The target is colipase-like protein 2 from placental mammals, possibly one domain of it: MATTFALLVGVLLHCWGAHSLHTKNDRDRCFHHSECRSDCCLMDLDVGGAFCAPKGRITMACLPQTKGATNIICPCRIGLTCTSKDQMCPRRCHMI

The starting design is an 81-residue minibinder: GPRKITVDGPLVFFEKRGRRMAFVTAPKSAVKDVDLANIEAIVRDPRVSVDPVRLRPKKGRPAKILDNGDPDTSLLVLELQ

A model of the two together, with the target as the first chain:
């Protein structure tokens, strides 16, 4: 009884863990945006790999969300737009 | 001379920790077995310039190839002069 229950609970928790999206905190290792509470899985260009990171606040550098698994720079949080004054300048988050 | 690759945009400029950076999406075949310290990217992006933009990595800072989740393409990332 107890051993069978423990094994069944372990299997169910593993399966639900695989379907638990947007649960990882900032700085947690990630492989895809959907793992992160922030919805941003940010590449570490110096060391390699990726980690969950917050979306950009007002004035912070930004890029659009990639169609792939990870970002080079996180997009802006809701309510902000990621723009630049011209194509040669870095984009930053501004009020809509 | 450096290995030249020609790619279509978009060419994206950004800054990280005060370093001027750019990236472009390139076919994986175009960057396979390339000397990343001695590469020149010729980027066609009319939103940036009528003429193709030539990018070479800053001396001592080889370009990087990053997986972007696409099986056929990678990101080519360079620190600019």

The site is mostly loops. The binder's Val12, Phe14, Phe23, Leu66 and Leu75 cover a hydrophobic surface formed by target Met43, Leu45, Leu63, Ile72 and Ile73, while its Phe13 meets target Met88. Binder Arg17 and Arg19 form salt bridges with target Asp46, and binder Glu15 pairs with target Arg92.

All structures and binding effects here are computed predictions, not experimental measurements. Each candidate is made from, and compared with, the best design so far, called the parent sequence.

The first candidate, p.Arg47Leu + p.Asn68Asp, comes out far behind in the prediction. In the parent sequence, Arg47 rests against target Gln87, and Asn68 grazes target Met43, Gly68 and Ala69. Both loop changes make the binder more negative, but the candidate cannot be placed reliably on the target, so the cause is unclear.

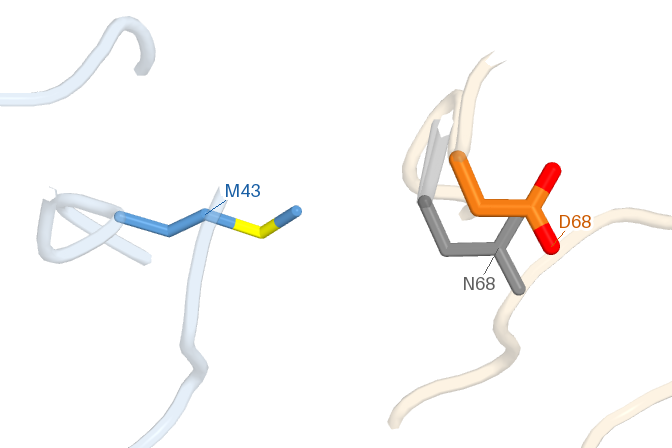
The change p.Asn68Asp, laid onto the parent's pose, with the old side chain gray, the new one orange and target Met43 blue. These views use one predicted model apiece and draw its polar contacts as dashes; the text goes by what most predictions agree on, which may be fewer bonds.

With p.Arg17Ala + p.Leu66Asn, there is a large predicted loss. Alanine cannot replace Arg17's salt bridge to target Asp46, and polar asparagine is a poor substitute for the leucine lying against target Met43 and Leu45. Either could explain why no dependable binding arrangement emerges.

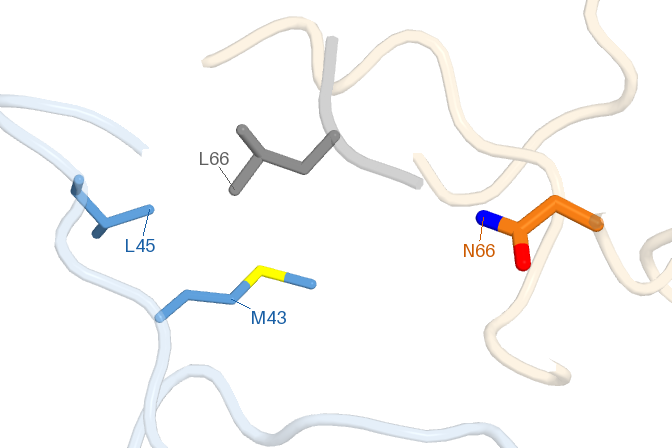
The change p.Leu66Asn on the parent's pose, beside target Met43 and Leu45.

The pair p.Phe23Arg + p.Lys64Asn comes out ahead in the prediction and is carried forward. On strand 3, Arg23 gives up the phenylalanine's packing against target Leu63 and Ile72, only brushing Leu63. On strand 6, Asn64 lies against target Leu45, whose backbone the lysine had hydrogen-bonded. Binder Lys16 leaves that leucine, but binder Arg61 gains a salt bridge to target Asp46 and binder Val77 reaches target Ile72. These indirect gains may outweigh the lost packing.

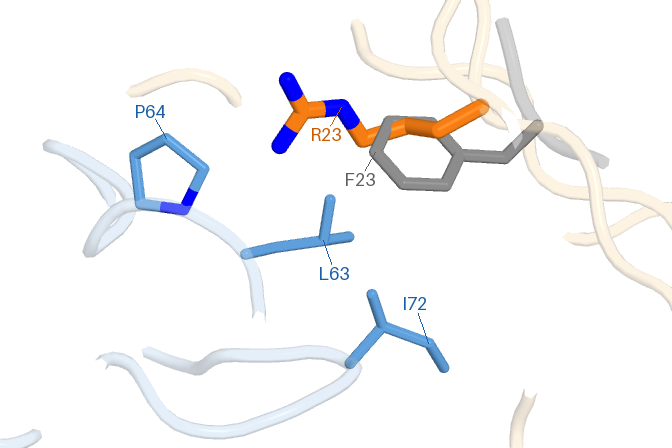
The change p.Phe23Arg with target Leu63, Pro64 and Ile72.

Next, p.Arg47His + p.Asn68Asp is computed to be unfavorable. His47, like the arginine it replaces, now only skims target Gln87. Asp68 gains a backbone-to-backbone hydrogen bond with target Gly68, and binder Arg23 settles against target Ile72. These added contacts do not explain the loss.

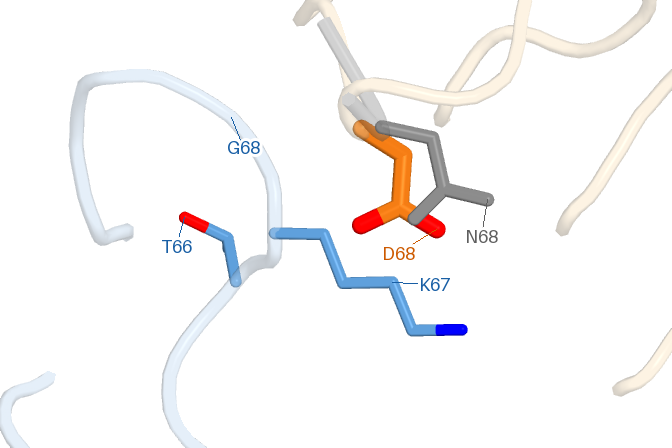
The change p.Asn68Asp beside target Thr66, Lys67 and Gly68.

For p.Lys16Trp + p.Asn64Lys + p.Leu75Asn, the predicted loss is large. The parent's Lys16, on strand 2, hydrogen-bonds to the backbone of target Met43 and Ile72. Its Asn64 contacts target Leu45, and its Leu75 grazes target Thr66. With all three replaced and no trustworthy model of the complex, no single change can be blamed.

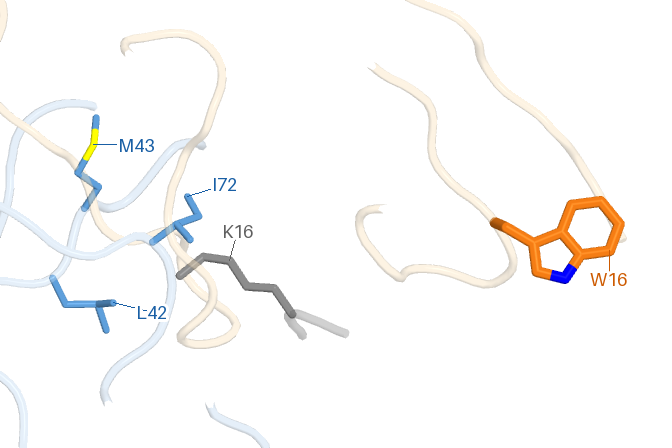
The change p.Lys16Trp on the parent's pose, with target Leu42, Met43 and Ile72.

The candidate p.Gly69Asp + p.Val77Gly falls far behind in the prediction. Glycine at 77 removes the side chain that meets target Ile72 and may loosen strand 7. Aspartate at 69 adds bulk and charge to a loop passing target Lys67 and Gly68. The new contacts are too uncertain to separate these effects.

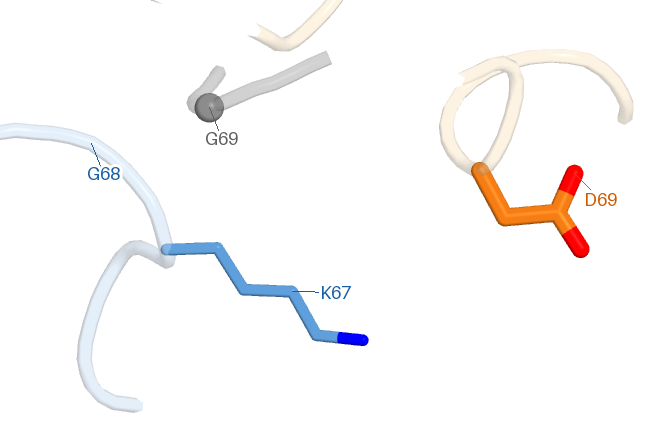
The change p.Gly69Asp on the parent's pose, near target Lys67 and Gly68.

Combining p.Glu15Lys + p.Leu66Phe is computed to be strongly unfavorable. Phe66 extends the leucine's contact with target Ile72 to target Met43 and Leu45. Lys15 still touches target Pro90, but the salt bridge to target Arg92 is gone. Repulsion between like charges, or an awkward fit of the larger ring, may outweigh the added contact.

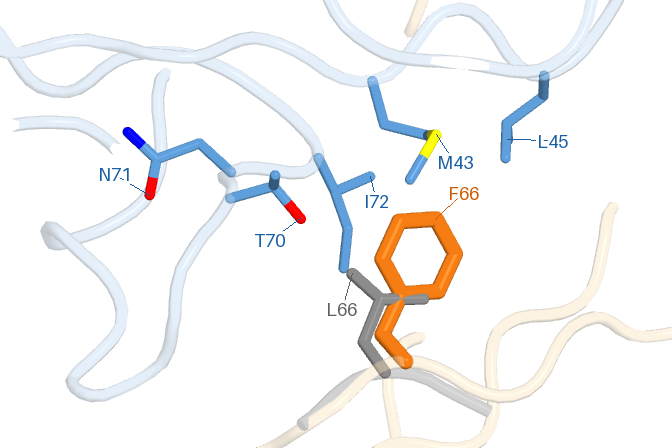
The change p.Leu66Phe among target Met43, Leu45, Thr70, Asn71 and Ile72.

The triple change p.Phe13Val + p.Arg61Asp + p.Asp67Lys brings a large predicted loss. It shrinks the side chain covering target Met88, turns a partner of target Asp46 into a like charge, and reverses a charge near target Gly68 and Ala69. The first two look costly, though no reliable pose is available to support this.

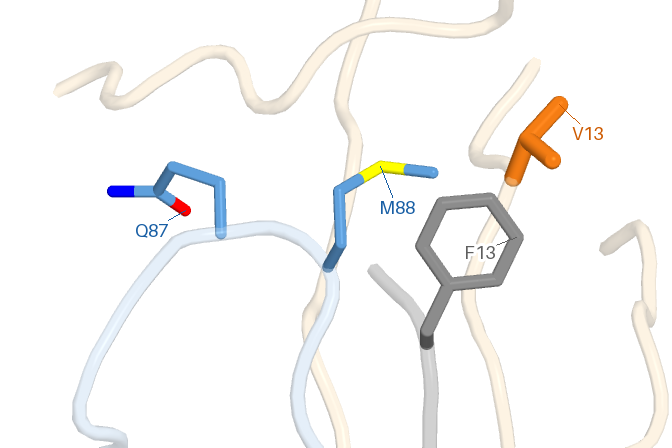
The change p.Phe13Val on the parent's pose, with target Gln87 and Met88.

With p.Phe14Trp + p.Met21Ile + p.Asn68Glu, the design comes out far behind in the prediction. The parent's Phe14 nestles among target Leu63, Ile72 and Ile73, whereas its Met21 and Asn68 make only glancing contacts. A larger ring may overfill that space, but the candidate's placement is uncertain and the other changes could contribute.

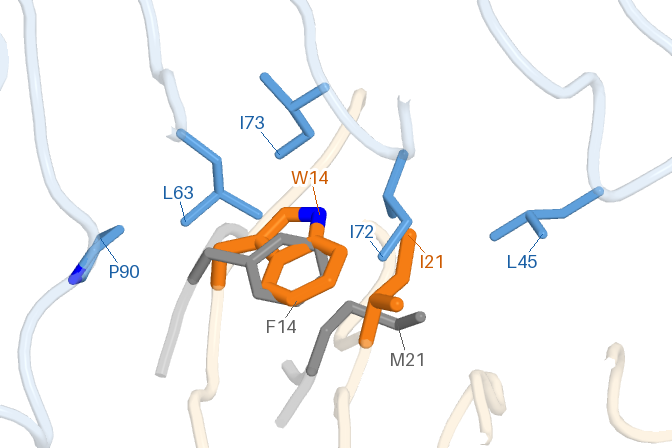
The changes p.Phe14Trp + p.Met21Ile with target Leu45, Leu63, Ile72, Ile73 and Pro90.

On strand 2, p.Glu15Gly + p.Lys16Trp gives a large predicted gain and becomes the parent sequence. Trp16 trades the lysine's hydrogen bonds for broad packing across target Asp44, Leu45, Asp46 and Ile72. Gly15 gives up target Pro90 and Arg92 and just grazes target Ile73. Elsewhere, binder Asp67 hydrogen-bonds to the backbone of target Ala69, while binder Val77 leaves target Ile72. The broad indole ring plausibly helps, but it also appears in an earlier losing candidate, so its value may depend on context, such as a flexible glycine next door.

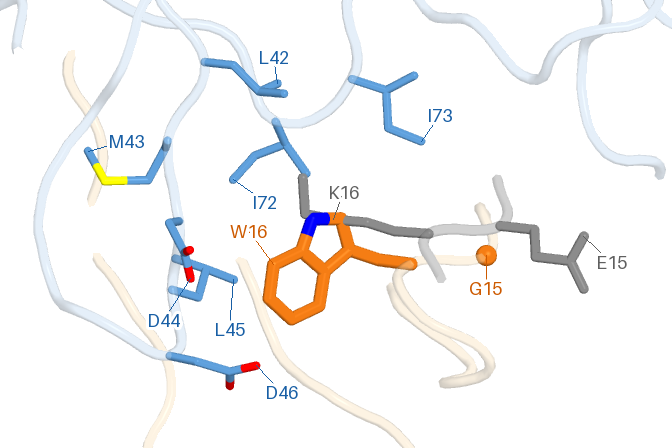
The changes p.Glu15Gly + p.Lys16Trp with target Leu42 through Asp46, Ile72 and Ile73.

The set p.Gly15Glu + p.Arg23Leu + p.Leu75Asn is computed to be highly unfavorable. All three old residues touch the target only lightly, around its Ile73, Leu63 and Thr66, and the candidate finds no convincing pose. Glutamate may sit badly beside binder Trp16, or asparagine may unsettle strand 7. Both candidates carrying Asn75 so far lose heavily, though neither isolates it.

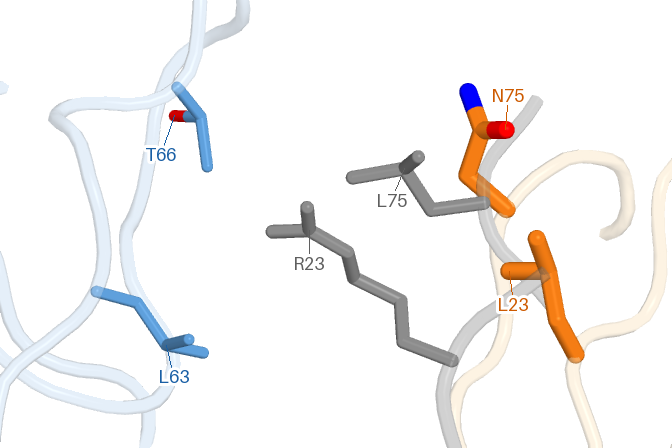
The changes p.Arg23Leu + p.Leu75Asn on the parent's pose, near target Leu63 and Thr66.

For p.Arg47His + p.Asn64Leu, the prediction is a large loss. His47 remains in faint contact with target Gln87, and Leu64 lies against target Leu45 as the asparagine does. Binder Asp67 loses its hydrogen bond to target Ala69, but that hardly accounts for the size of the drop.

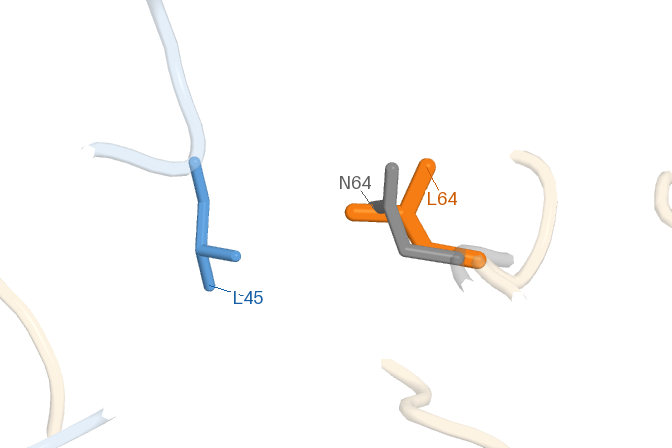
The change p.Asn64Leu beside target Leu45.

The pair p.Phe14Tyr + p.Trp16Leu lands far behind in the prediction. Tyrosine adds a hydroxyl where Phe14 meets the nonpolar target residues Leu63, Ile72 and Ile73, and burying an unpaired polar group is costly. Leucine offers less surface than tryptophan to target Asp44 through Asp46. Both are plausible causes, although the new complex cannot be modelled with confidence.

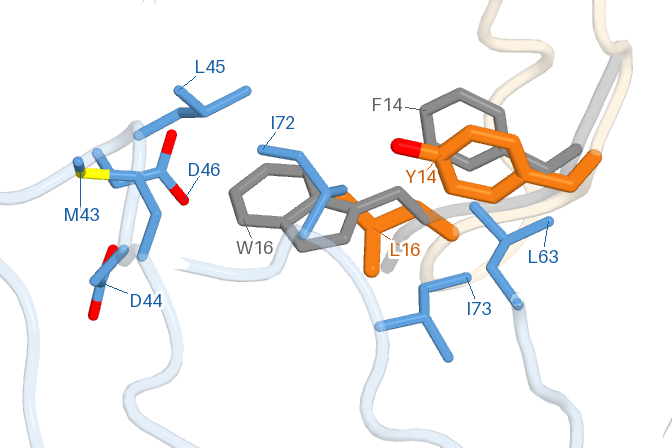
The changes p.Phe14Tyr + p.Trp16Leu on the parent's pose, with target Met43 through Asp46, Leu63, Ile72 and Ile73.

Making p.Gly15Trp + p.Leu66Ala produces a large predicted loss. Despite its size, Trp15 only skims target Ile73, as glycine does. Ala66 keeps the leucine's contact with target Met43 but no longer reaches target Ile72. The binder shifts and its Asp67 loses the bond to target Ala69, suggesting that bulk has moved from a useful position to an unhelpful one.

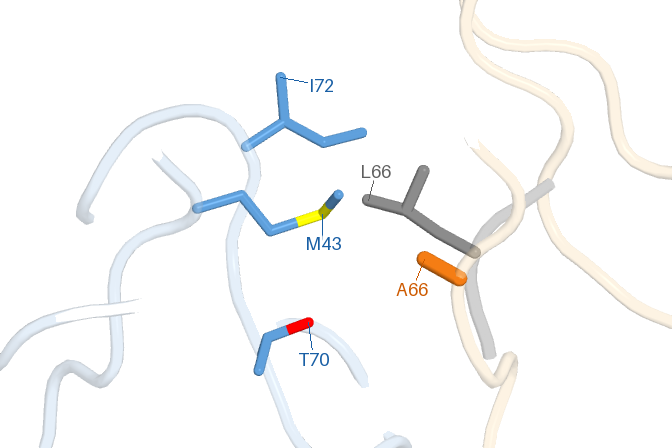
The change p.Leu66Ala with target Met43, Thr70 and Ile72.

The candidate p.Arg3Gln + p.Val12Glu + p.Arg23Leu is computed to be favorable and becomes the parent sequence. Where Val12 only brushes target Leu63, the longer Glu12 lies against it and forms a salt bridge with target Arg91. Leu23 replaces the arginine's faint contacts with packing against target Ile72, while position 3 makes no lasting contact in either form. Binder Val48, Val50 and Val53 gather on target Met88, although binder Asn64 and Asp67 lose their respective contacts with target Leu45 and Ala69. The new charge pair and hydrophobic contacts probably help, but Leu23 also occurs in a losing candidate and is no guarantee alone.

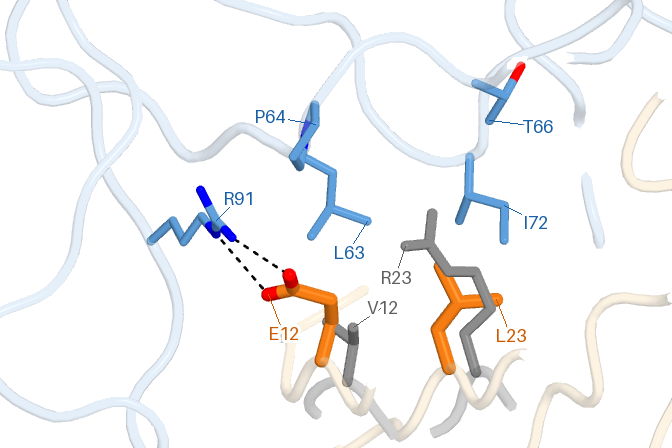
The changes p.Val12Glu + p.Arg23Leu with target Leu63, Pro64, Thr66, Ile72 and Arg91.

With p.Phe13Leu + p.Met21Leu + p.Ala41Val, the predicted loss is large. Leu13 fails to keep the phenylalanine's hold on target Met88, position 21 swaps one faint contact for another, and position 41 stays out of the interface. The binder shifts, taking its Trp16 off target Asp44, Leu45 and Asp46 and onto target Ile73. This suggests that Phe13 helps anchor the whole arrangement.

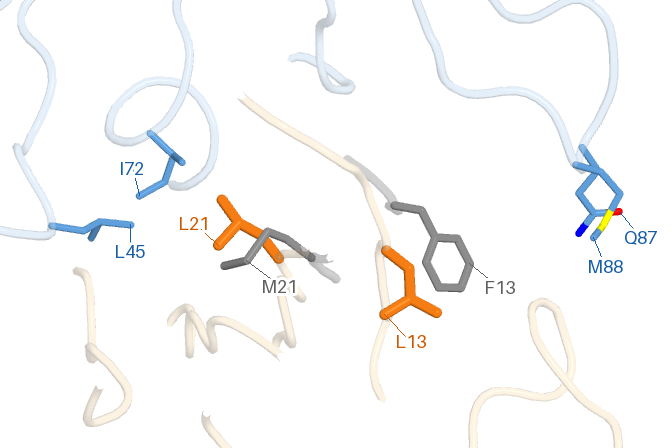
The changes p.Phe13Leu + p.Met21Leu with target Leu45, Ile72, Gln87 and Met88.

In the binder's loops, p.Ser49Phe + p.Asp70Asn comes out far behind in the prediction. Phe49 presses on target Met88, which serine only grazes, while position 70 has no stable contact before or after. Binder Lys58 and Arg61 gain contacts with target Leu45 and Asp46. However, the binder's Arg19, Leu23 and Val50 lose theirs with target Asp46, Ile72 and Met88, respectively, so the added ring may displace more useful interactions.

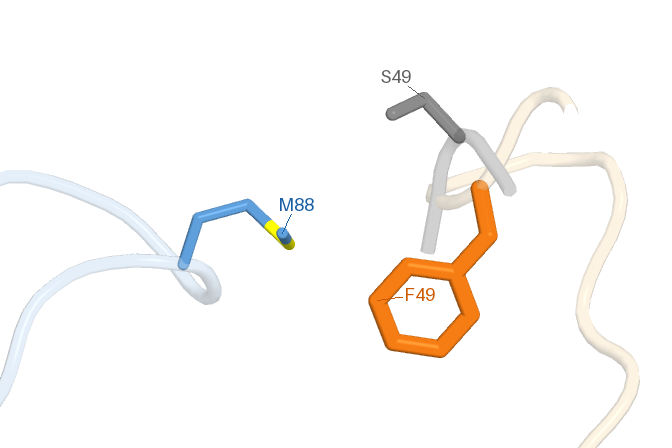
The change p.Ser49Phe near target Met88, with the parent laid onto the candidate's pose.

The combination p.Arg19Leu + p.Arg47Asn + p.Asn68Lys is computed to be strongly unfavorable. Leu19 loses the salt bridge to target Asp46, Lys68 loses the backbone hydrogen bond to target Gly68, and position 47 stays marginal. The binder moves, gaining hydrogen bonds to target Gln87 while its Glu12, Leu23 and Val50 lose their former packing. The missing charge pair is a likely contributor, as is a new positive charge near target Lys67.

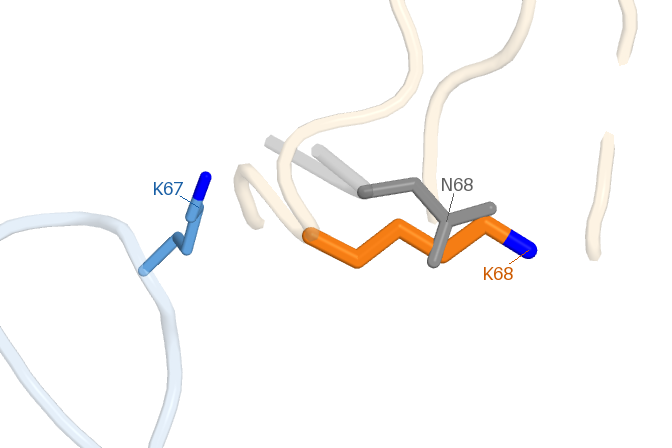
The change p.Asn68Lys near target Lys67, with the parent laid onto the candidate's pose.

The best design of the series carries p.Arg3Gln + p.Val12Glu + p.Glu15Gly + p.Lys16Trp + p.Phe23Leu + p.Lys64Asn. It comes out far ahead of the start in the prediction, with a confidently modelled interface: GPQKITVDGPLEFFGWRGRRMALVTAPKSAVKDVDLANIEAIVRDPRVSVDPVRLRPKKGRPANILDNGDPDTSLLVLELQ

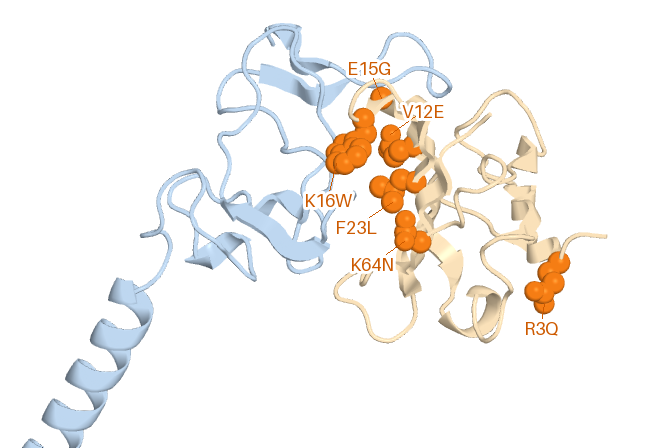
The final complex, with the target pale blue, the binder pale orange and side chains that differ from the start as orange spheres.

The predictions favor a binder whose strand 2 carries the interface with three aromatic side chains: Phe13 on target Met88, Phe14 among target Leu63, Ile72 and Ile73, and Trp16, with glycine beside it, across target Asp44 through Asp46. Aliphatic residues complete the cover, with binder Leu23 on target Ile72, binder Leu66 on target Met43 and Ile72, and binder Val48, Val50 and Val53 around target Met88.

Around this core, the predictions favor complementary charges. Binder Arg17 pairs with target Asp44 and Asp46, binder Arg19 with target Asp46, and binder Glu12 with target Arg91. The backbone of binder Asn68 adds a hydrogen bond to target Gly68.

They disfavor candidates that replace either phenylalanine, remove Arg17 or Arg19, resize Leu66, put asparagine at 66 or 75, or place a charge at 68. Replacing Arg47 also always accompanies a loss, despite its light contact. Because the changes come in groups, these are patterns and not isolated effects. Extra contact alone does not assure a predicted gain, so each new interaction should be weighed against those it disturbs.